Scientist: The target is pyridoxamine 5'-phosphate oxidase: MSDSPAPERPLEQTVFDEWPDAVRALFDGSSLTSKAGFTASLLSVDTNGHIRTSLLGVGELYAPDSRTLCIALWPLARATRAITQSGRAALSFVCDEAFYQVQLRVKPLASVAGDDSGLVYLIGSIDTAEAQSVRYARLTSGITFELAEEREAVLDRWERQIEHLKQAAAGASRLDV

The starting minibinder is: GFSADEQAQIQAIIDRQIAIANRFPSDLNPDSEIKAPRKAELDSGKRVYVEVDMYLEDGEIKIAIKVEQLSPNQ

Co-folded model of the target and the binder:
Amino acid sequence: MSDSPAPERPLEQTVFDEWPDAVRALFDGSSLTSKAGFTASLLSVDTNGHIRTSLLGVGELYAPDSRTLCIALWPLARATRAITQSGRAALSFVCDEAFYQVQLRVKPLASVAGDDSGLVYLIGSIDTAEAQSVRYARLTSGITFELAEEREAVLDRWERQIEHLKQAAAGASRLDV
Amino acid sequence: GFSADEQAQIQAIIDRQIAIANRFPSDLNPDSEIKAPRKAELDSGKRVYVEVDMYLEDGEIKIAIKVEQLSPNQ
């Protein structure tokens, strides 16, 4: 009798194990100036079982392919120790009006010769991931920030960090033959 | 349509997307759906969009599958 289609459900959860195109573009290591306000939350569990959240910008994240994320961290950050010991991390952020949660299996990524930044590099593969949205509301933004003093110096440092991440990722790919 | 080799490749994509969706059945409720979309290029060069849609209907988990051929720019 009814000719009408059933209403679409208000909560949509998209699940994936490869980056959607928009997310891949967000972490492609380019256009850092225009992306500078973006923040992702990196989640880890420390040896005491506490969940820690660290904020990362686009100068600290690089996706070399559709399943991989490289991460640059300060060596003394508690997240760095936690992730190095556990091999696990999660990343959450907002992109295209959806809330993303990405579960990563993580291992160390060797830096290239000549990299004197002192950063710890990690390489993660997507275990599972999801994006959530609702039809009755728009998620307009996640956590954002504005680079304050020394904006150009920070952006220059981010460009160098991304270049080093790209080189490290390329080296790791050659070793995985 | 799709050739036999193309159908086999599409079926492999479908099976993968079902497995991904099946990691989340406890997230289902009557007001939600779980989609596992994937764009892929077949060995023939055709591009396809595969979407698994998992939802509850009358308390039972249902899975619907959509396969579409994409243009080169999609």
């Amino acid at each position: 009798m009814s000719d009408s289609p059933a209403p679409e459900r208000p909560l949509e959860q998209t699940v994936f194990d490869e980056w959607p195109d928009a997310v891949r573009a967000l972490f492609d290591g380019s256009s850092l100036t225009s992306k500078a306000g973006f923040t992702a939350s990196l989640l880890s569990v420390d040896t005491n079982g506490h969940i820690r959240t660290s904020l990362l910008g686009v100068g600290e994240l690089y996706a070399p392919d559709s399943r991989t994320l490289c991460i640059a961290l300060w060596p003394l950050a508690r997240a760095t120790r936690a992730i190095t010991q556990s091999g696990r991390a999660a990343l959450s952020f907002v992109c295209d009006e959806a809330f993303y949660q990405v579960q990563l299996r993580v291992k160390p990524l060797a830096s290239v010769a000549g990299d004197d930044s002192g950063l710890v590099y990690l390489i993660g593969s997507i275990d599972t991931a999801e994006a959530q949205s609702v039809r009755y509301a728009r998620l307009t933004s996640g956590i954002t920030f504005e680079l304050a003093e020394e904006r150009e110096a920070v952006l220059d440092r981010w460009e160098r960090q991304i270049e080093h991440l790209k080189q490290a990722a390329a080296g790791a790919s050659r070793l995985d033959v | 349509g799709f050739s036999a080799d193309e159908q086999a490749q599409i079926q492999a994509i479908i099976d993968r997307q079902i497995a991904i969706a099946n990691r989340f059945p406890s997230d289902l409720n009557p007001d939600s759906e779980i989609k596992a979309p994937r764009k892929a290029e077949l060995d023939s060069g055709k591009r396809v969009y595969v979407e698994v849609d998992m939802y509850l209907e009358d308390g039972e988990i249902k899975i619907a599958i959509k396969v579409e051929q994409l243009s080169p720019n999609q």

All structures and shifts in binding here are predictions, not measurements.

What does K35S/R38H/Y55Q do to the binder?

Colleague: It is predicted to bind far more weakly. On the binder's first strand, K35 and R38 form salt bridges with target E12 and E18, while second-strand Y55 only grazes target R9. Losing those bridges is a plausible cause, but the mutant has no reliable bound structure to check.

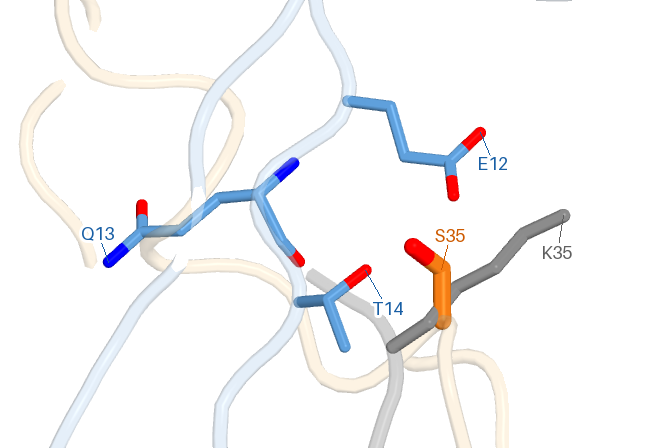
K35S is overlaid on the parent's pose near target E12, Q13 and T14, with the old side chain gray, the new one orange and target residues blue. Only one of the repeated predictions is pictured each time, with dashes for its possible hydrogen bonds; the text goes by what most predictions agree on, which may be fewer bonds.

Scientist: What about A21E/S32A/A36E?

Colleague: Expected affinity falls sharply, and the binder's placement becomes uncertain. In the parent, S32 rests against target L11, while helix residue A21 and strand residue A36 just reach target V15. Acidic side chains may be unwelcome beside that nonpolar valine, though no change is tested alone.

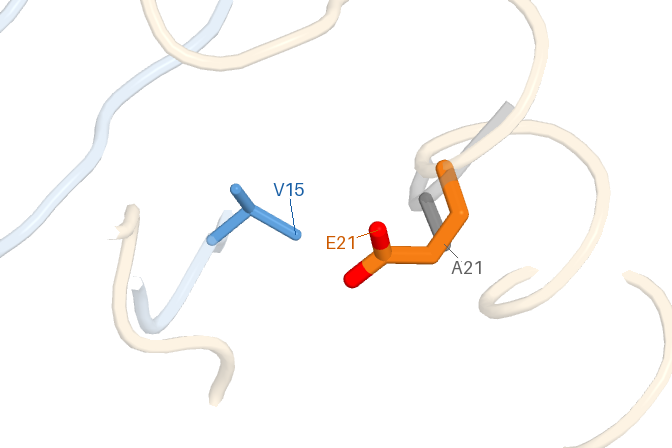
A21E is superimposed on the parent's pose beside target V15.

Scientist: And I34L, on the first strand?

Colleague: That mutant is predicted to bind much more weakly. Binder I34 packs against target Q13 and V15, and with leucine no dependable complex emerges. Both side chains are hydrophobic, so shape probably matters: isoleucine branches next to the backbone, which also suits a strand.

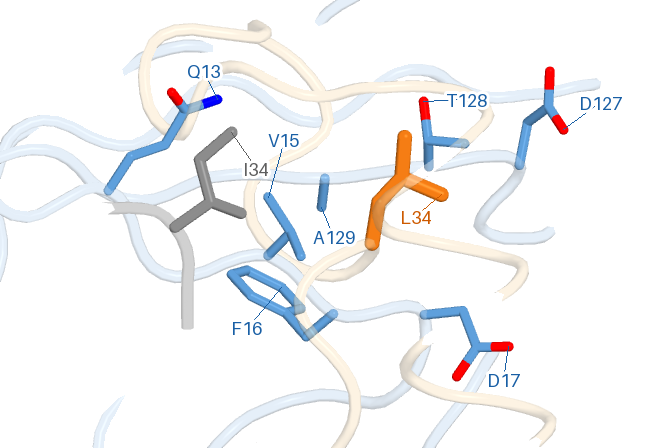
I34L is placed on the parent's pose, with target residues including Q13, V15 and F16.

Scientist: How does A36Q fare?

Colleague: It is expected to reduce affinity greatly. The binder's alanine makes only glancing contact with target V15, and the glutamine mutant cannot be placed with confidence. There may be little room here for a longer, polar side chain.

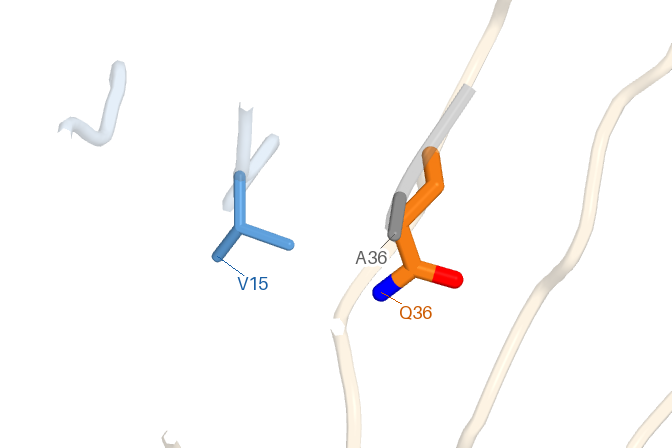
A36Q is shown with target V15.

Scientist: What happens with E33V, on the same strand?

Colleague: It is predicted to bind far more tightly, and becomes the parent sequence. Binder E33 sits close to target E12, putting two negative charges together. Valine packs against that glutamate instead, keeping the contact with target R9 and the backbone hydrogen bonds to target L11 and Q13. Binder D31 also gains packing with target L11, and binder S32 a backbone hydrogen bond to target R9. Relief of repulsion and valine's preference for strands probably both help.

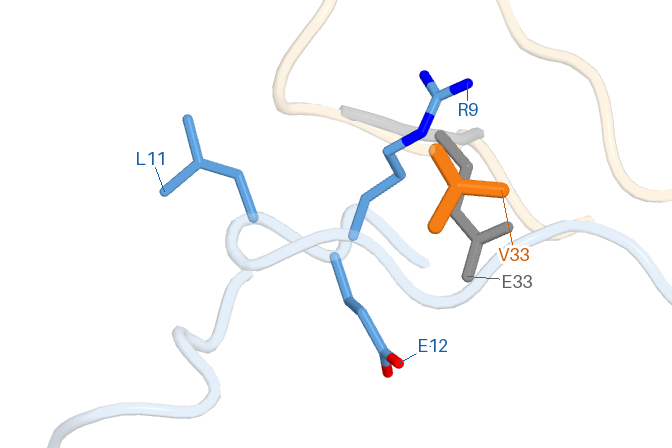
E33V appears with target R9, L11 and E12.

Scientist: With V33 in place, what does Q17L/N29T/P37D do?

Colleague: It is expected to reduce affinity. Binder P37 lies against target T14, which aspartate scarcely reaches, and the salt bridge from binder K39 to target D21 disappears. Helix position 17 has no lasting contact either way, while loop position 29 goes from brushing target R9 and L11 to R9 alone. The losses along the strand seem the likelier cause.

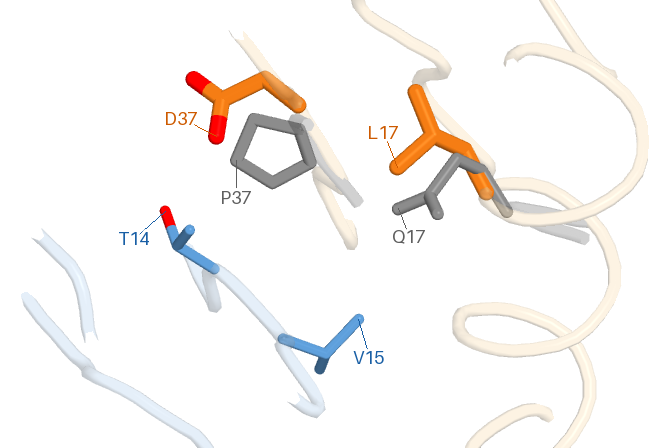
P37D and Q17L are drawn with target T14 and V15.

Scientist: How about I20K/I34E/K35T?

Colleague: Much weaker binding is predicted, with no trustworthy bound arrangement. In the parent, helix residue I20 covers target V15, F16 and D17, binder I34 meets target Q13 and V15, and binder K35 pairs with target E12. The combination probably suffers from putting charges into a hydrophobic patch while removing a salt bridge.

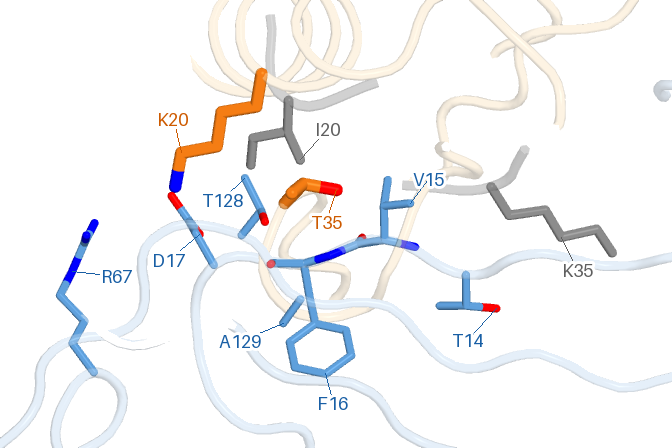
K35T and I20K are overlaid on the parent's pose, with target residues including T14, V15, F16 and D17.

Scientist: And A21V/P30N/D31E?

Colleague: Predicted affinity is about the same, so the parent stays. In the binder's loop, N30 keeps the backbone hydrogen bond to target R9, and E31 keeps both the packing against target P10 and L11 and the backbone bond to L11. Reliance on the backbone may explain this tolerance. Binder V21 still only skims target V15, and binder I20 loses contact with target F16.

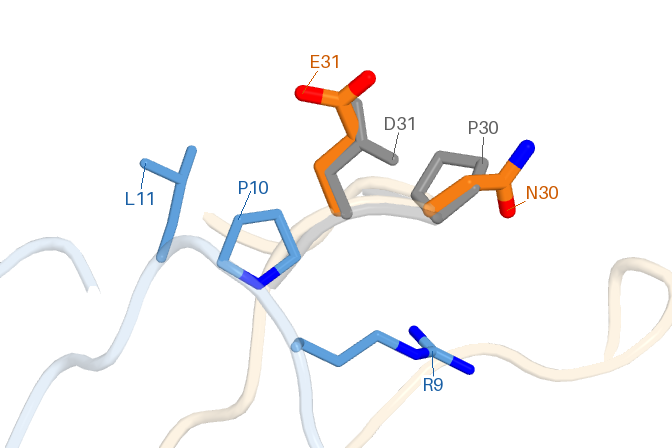
D31E and P30N are shown with target R9, P10 and L11.

Scientist: What comes of D31W/K35T/P37Y?

Colleague: This mutant is predicted to bind more weakly. Binder W31 and Y37 preserve their predecessors' contacts. Binder T35 retains the backbone bonds to target Q13 and V15 but loses lysine's packing and salt bridge with target E12, which binder V33 also stops touching. That suggests the long, positive lysine is useful, though its effect is not isolated.

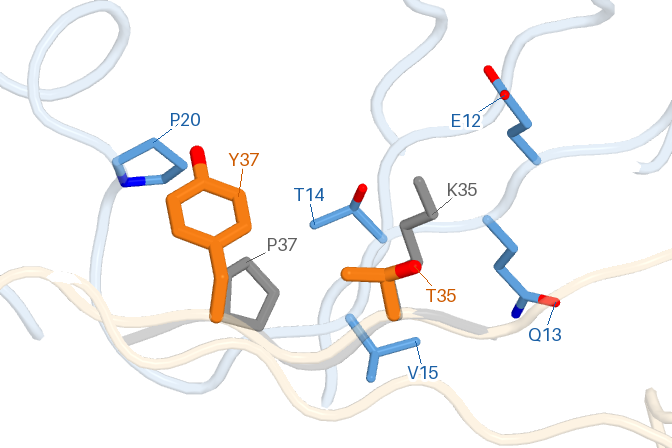
K35T and P37Y appear with target E12 through V15 and P20.

Scientist: What does A4K do, in the first helix?

Colleague: It leaves expected affinity essentially unchanged and is not adopted. Neither alanine nor lysine makes steady contact with the target from there.

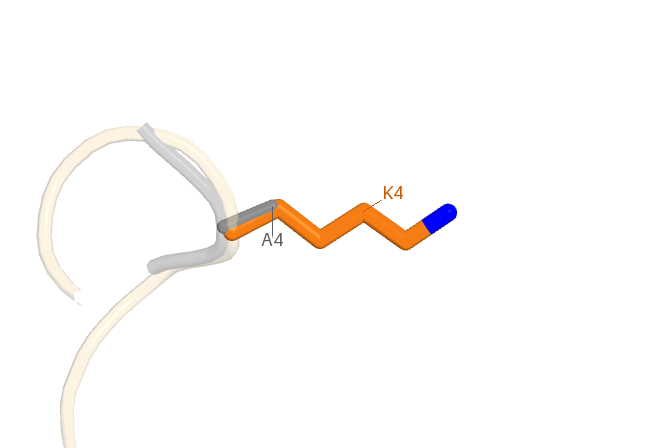
A4K is shown with no target residue close enough to draw.

Scientist: And D31Y, in the loop?

Colleague: It is predicted to bind about as tightly as the parent, which keeps D31. Tyrosine holds the packing against target P10 and the backbone bond to target L11, though it no longer packs against that leucine. Side-chain identity seems to matter little here.

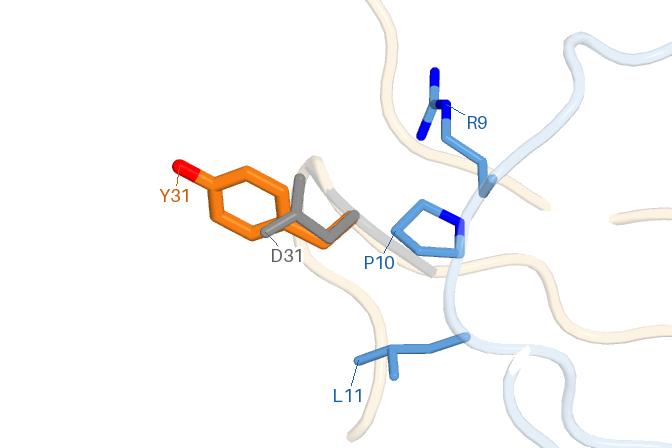
D31Y is drawn beside target R9, P10 and L11.

Scientist: How does A12K/Q17L/P37D compare?

Colleague: Those changes are expected to reduce affinity. Binder helix positions 12 and 17 have no steady target partner before or after, while D37 trades proline's packing against target T14 for faint contact with T14 and V15. I suspect P37D, but it comes with Q17L both times, so the two cannot be separated.

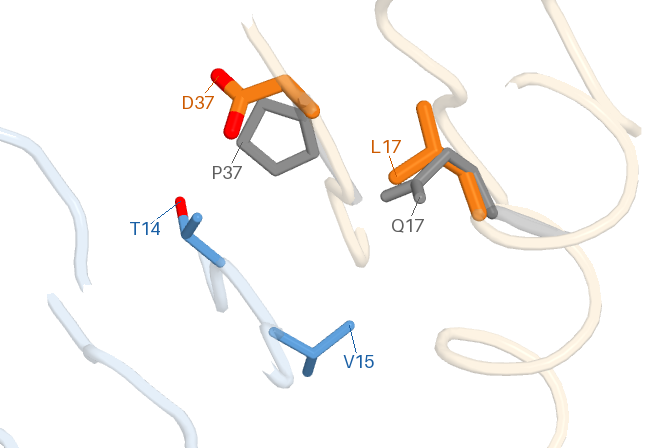
P37D and Q17L appear with target T14 and V15.

Scientist: What about D53N, on the second strand?

Colleague: Predicted binding hardly moves, and the parent is retained. Both side chains pack against target A6, so the negative charge appears dispensable.

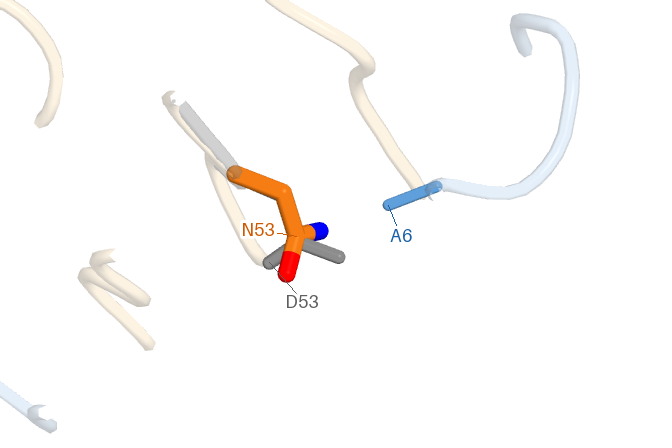
D53N is shown next to target A6.

Scientist: What is the effect of A4K/P25K/I65T?

Colleague: It is expected to enhance affinity, and this mutant becomes the parent sequence. On the binder's third strand, I65 packs against target M1, whereas T65 hydrogen-bonds with target D3, including backbone to backbone. Helix positions 4 and 25 make no steady contact in either form. Since A4K alone is neutral, a better hold on the target's N-terminus is a reasonable explanation, although P25K could contribute by altering the helix.

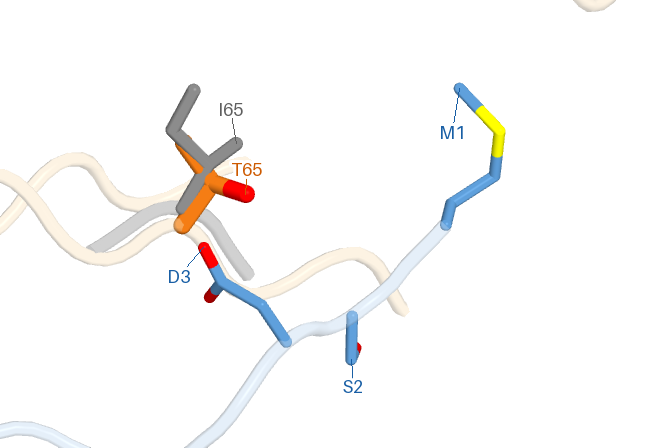
I65T is drawn with target M1, S2 and D3.

Scientist: From that parent, what does A21I/R23I/K39L do?

Colleague: It is predicted to bind more weakly. Binder I21 gains packing against target V15. Further along the helix, I23 still meets target T128 but lacks arginine's salt bridge and hydrogen bond to target D127. Binder L39 gives up the salt bridge to target D21, and binder A64 loses contact with target A6. The lost charge pairs probably outweigh the added packing.

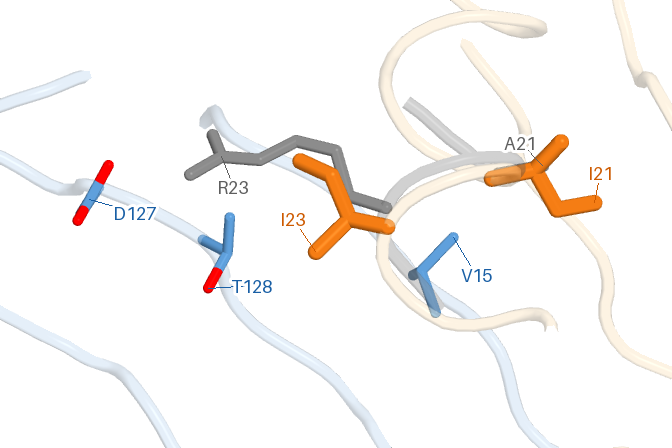
R23I and A21I appear with target V15, D127 and T128.

Scientist: And R16L/V33P/D53W?

Colleague: A large drop in affinity is expected. Binder L16 loses the helix's salt bridges to target D17 and E18. Binder P33 still touches target R9, but loses the packing with target E12 and the backbone bonds to target L11 and Q13, consistent with proline having no amide hydrogen to donate. Binder D31, I34 and K35 each lose some packing, and binder R38 ends up near the like-charged target R67. New contacts, from binder W53 to target P5 and binder K35 to target T14, apparently cannot compensate.

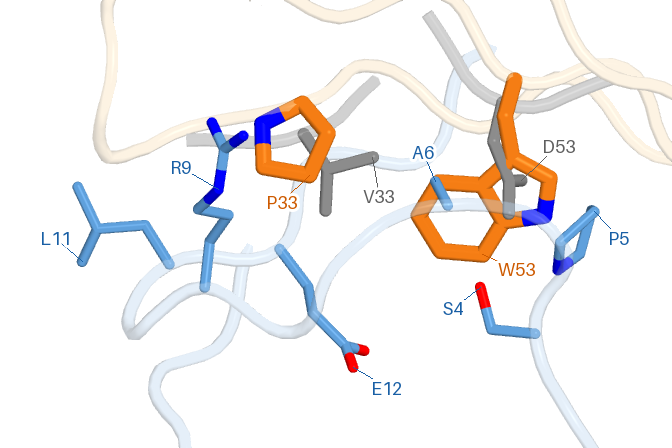
V33P and D53W are shown with target residues including P5, A6, R9, L11 and E12.

Scientist: Which design is best overall?

Colleague: The one carrying A4K/P25K/E33V/I65T, which has a confidently modelled interface and is predicted to bind far more tightly than the start: GFSKDEQAQIQAIIDRQIAIANRFKSDLNPDSVIKAPRKAELDSGKRVYVEVDMYLEDGEIKIATKVEQLSPNQ

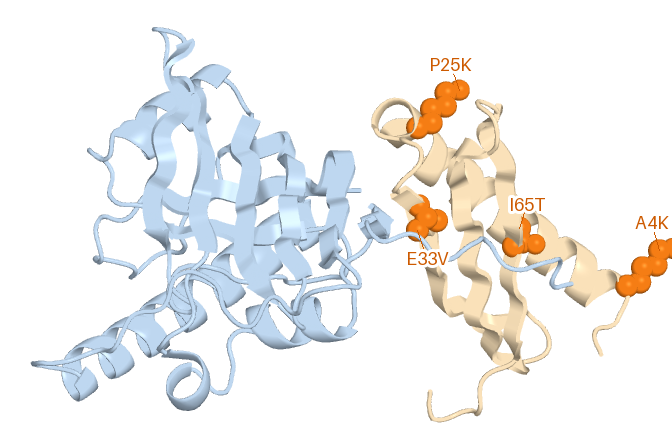
The whole final complex shows the target in pale blue and the binder in pale orange, with side chains that differ from the start as orange spheres.

Scientist: So what does this target want from a binder?

Colleague: The predictions favor a backbone that pairs with target L11, Q13 and V15 through binder positions 31, 33 and 35. Along that binder strand they prefer uncharged valine at 33, isoleucine at 34 and small alanine at 36, with the helix's hydrophobic I20 and F24 also covering target V15.

Combined changes give more tentative support to binder P37 against target T14, binder T65 beside target D3, and positive side chains facing the target's acids: binder R16 with target D17 and E18, and binder R23, K35, R38 and K39 with target D127, E12, E18 and D21, respectively. Binder positions 4, 31 and 53 allow some variation. The predictions argue against a negative charge beside target E12, charges crowding target V15, and a proline that interrupts the backbone pairing.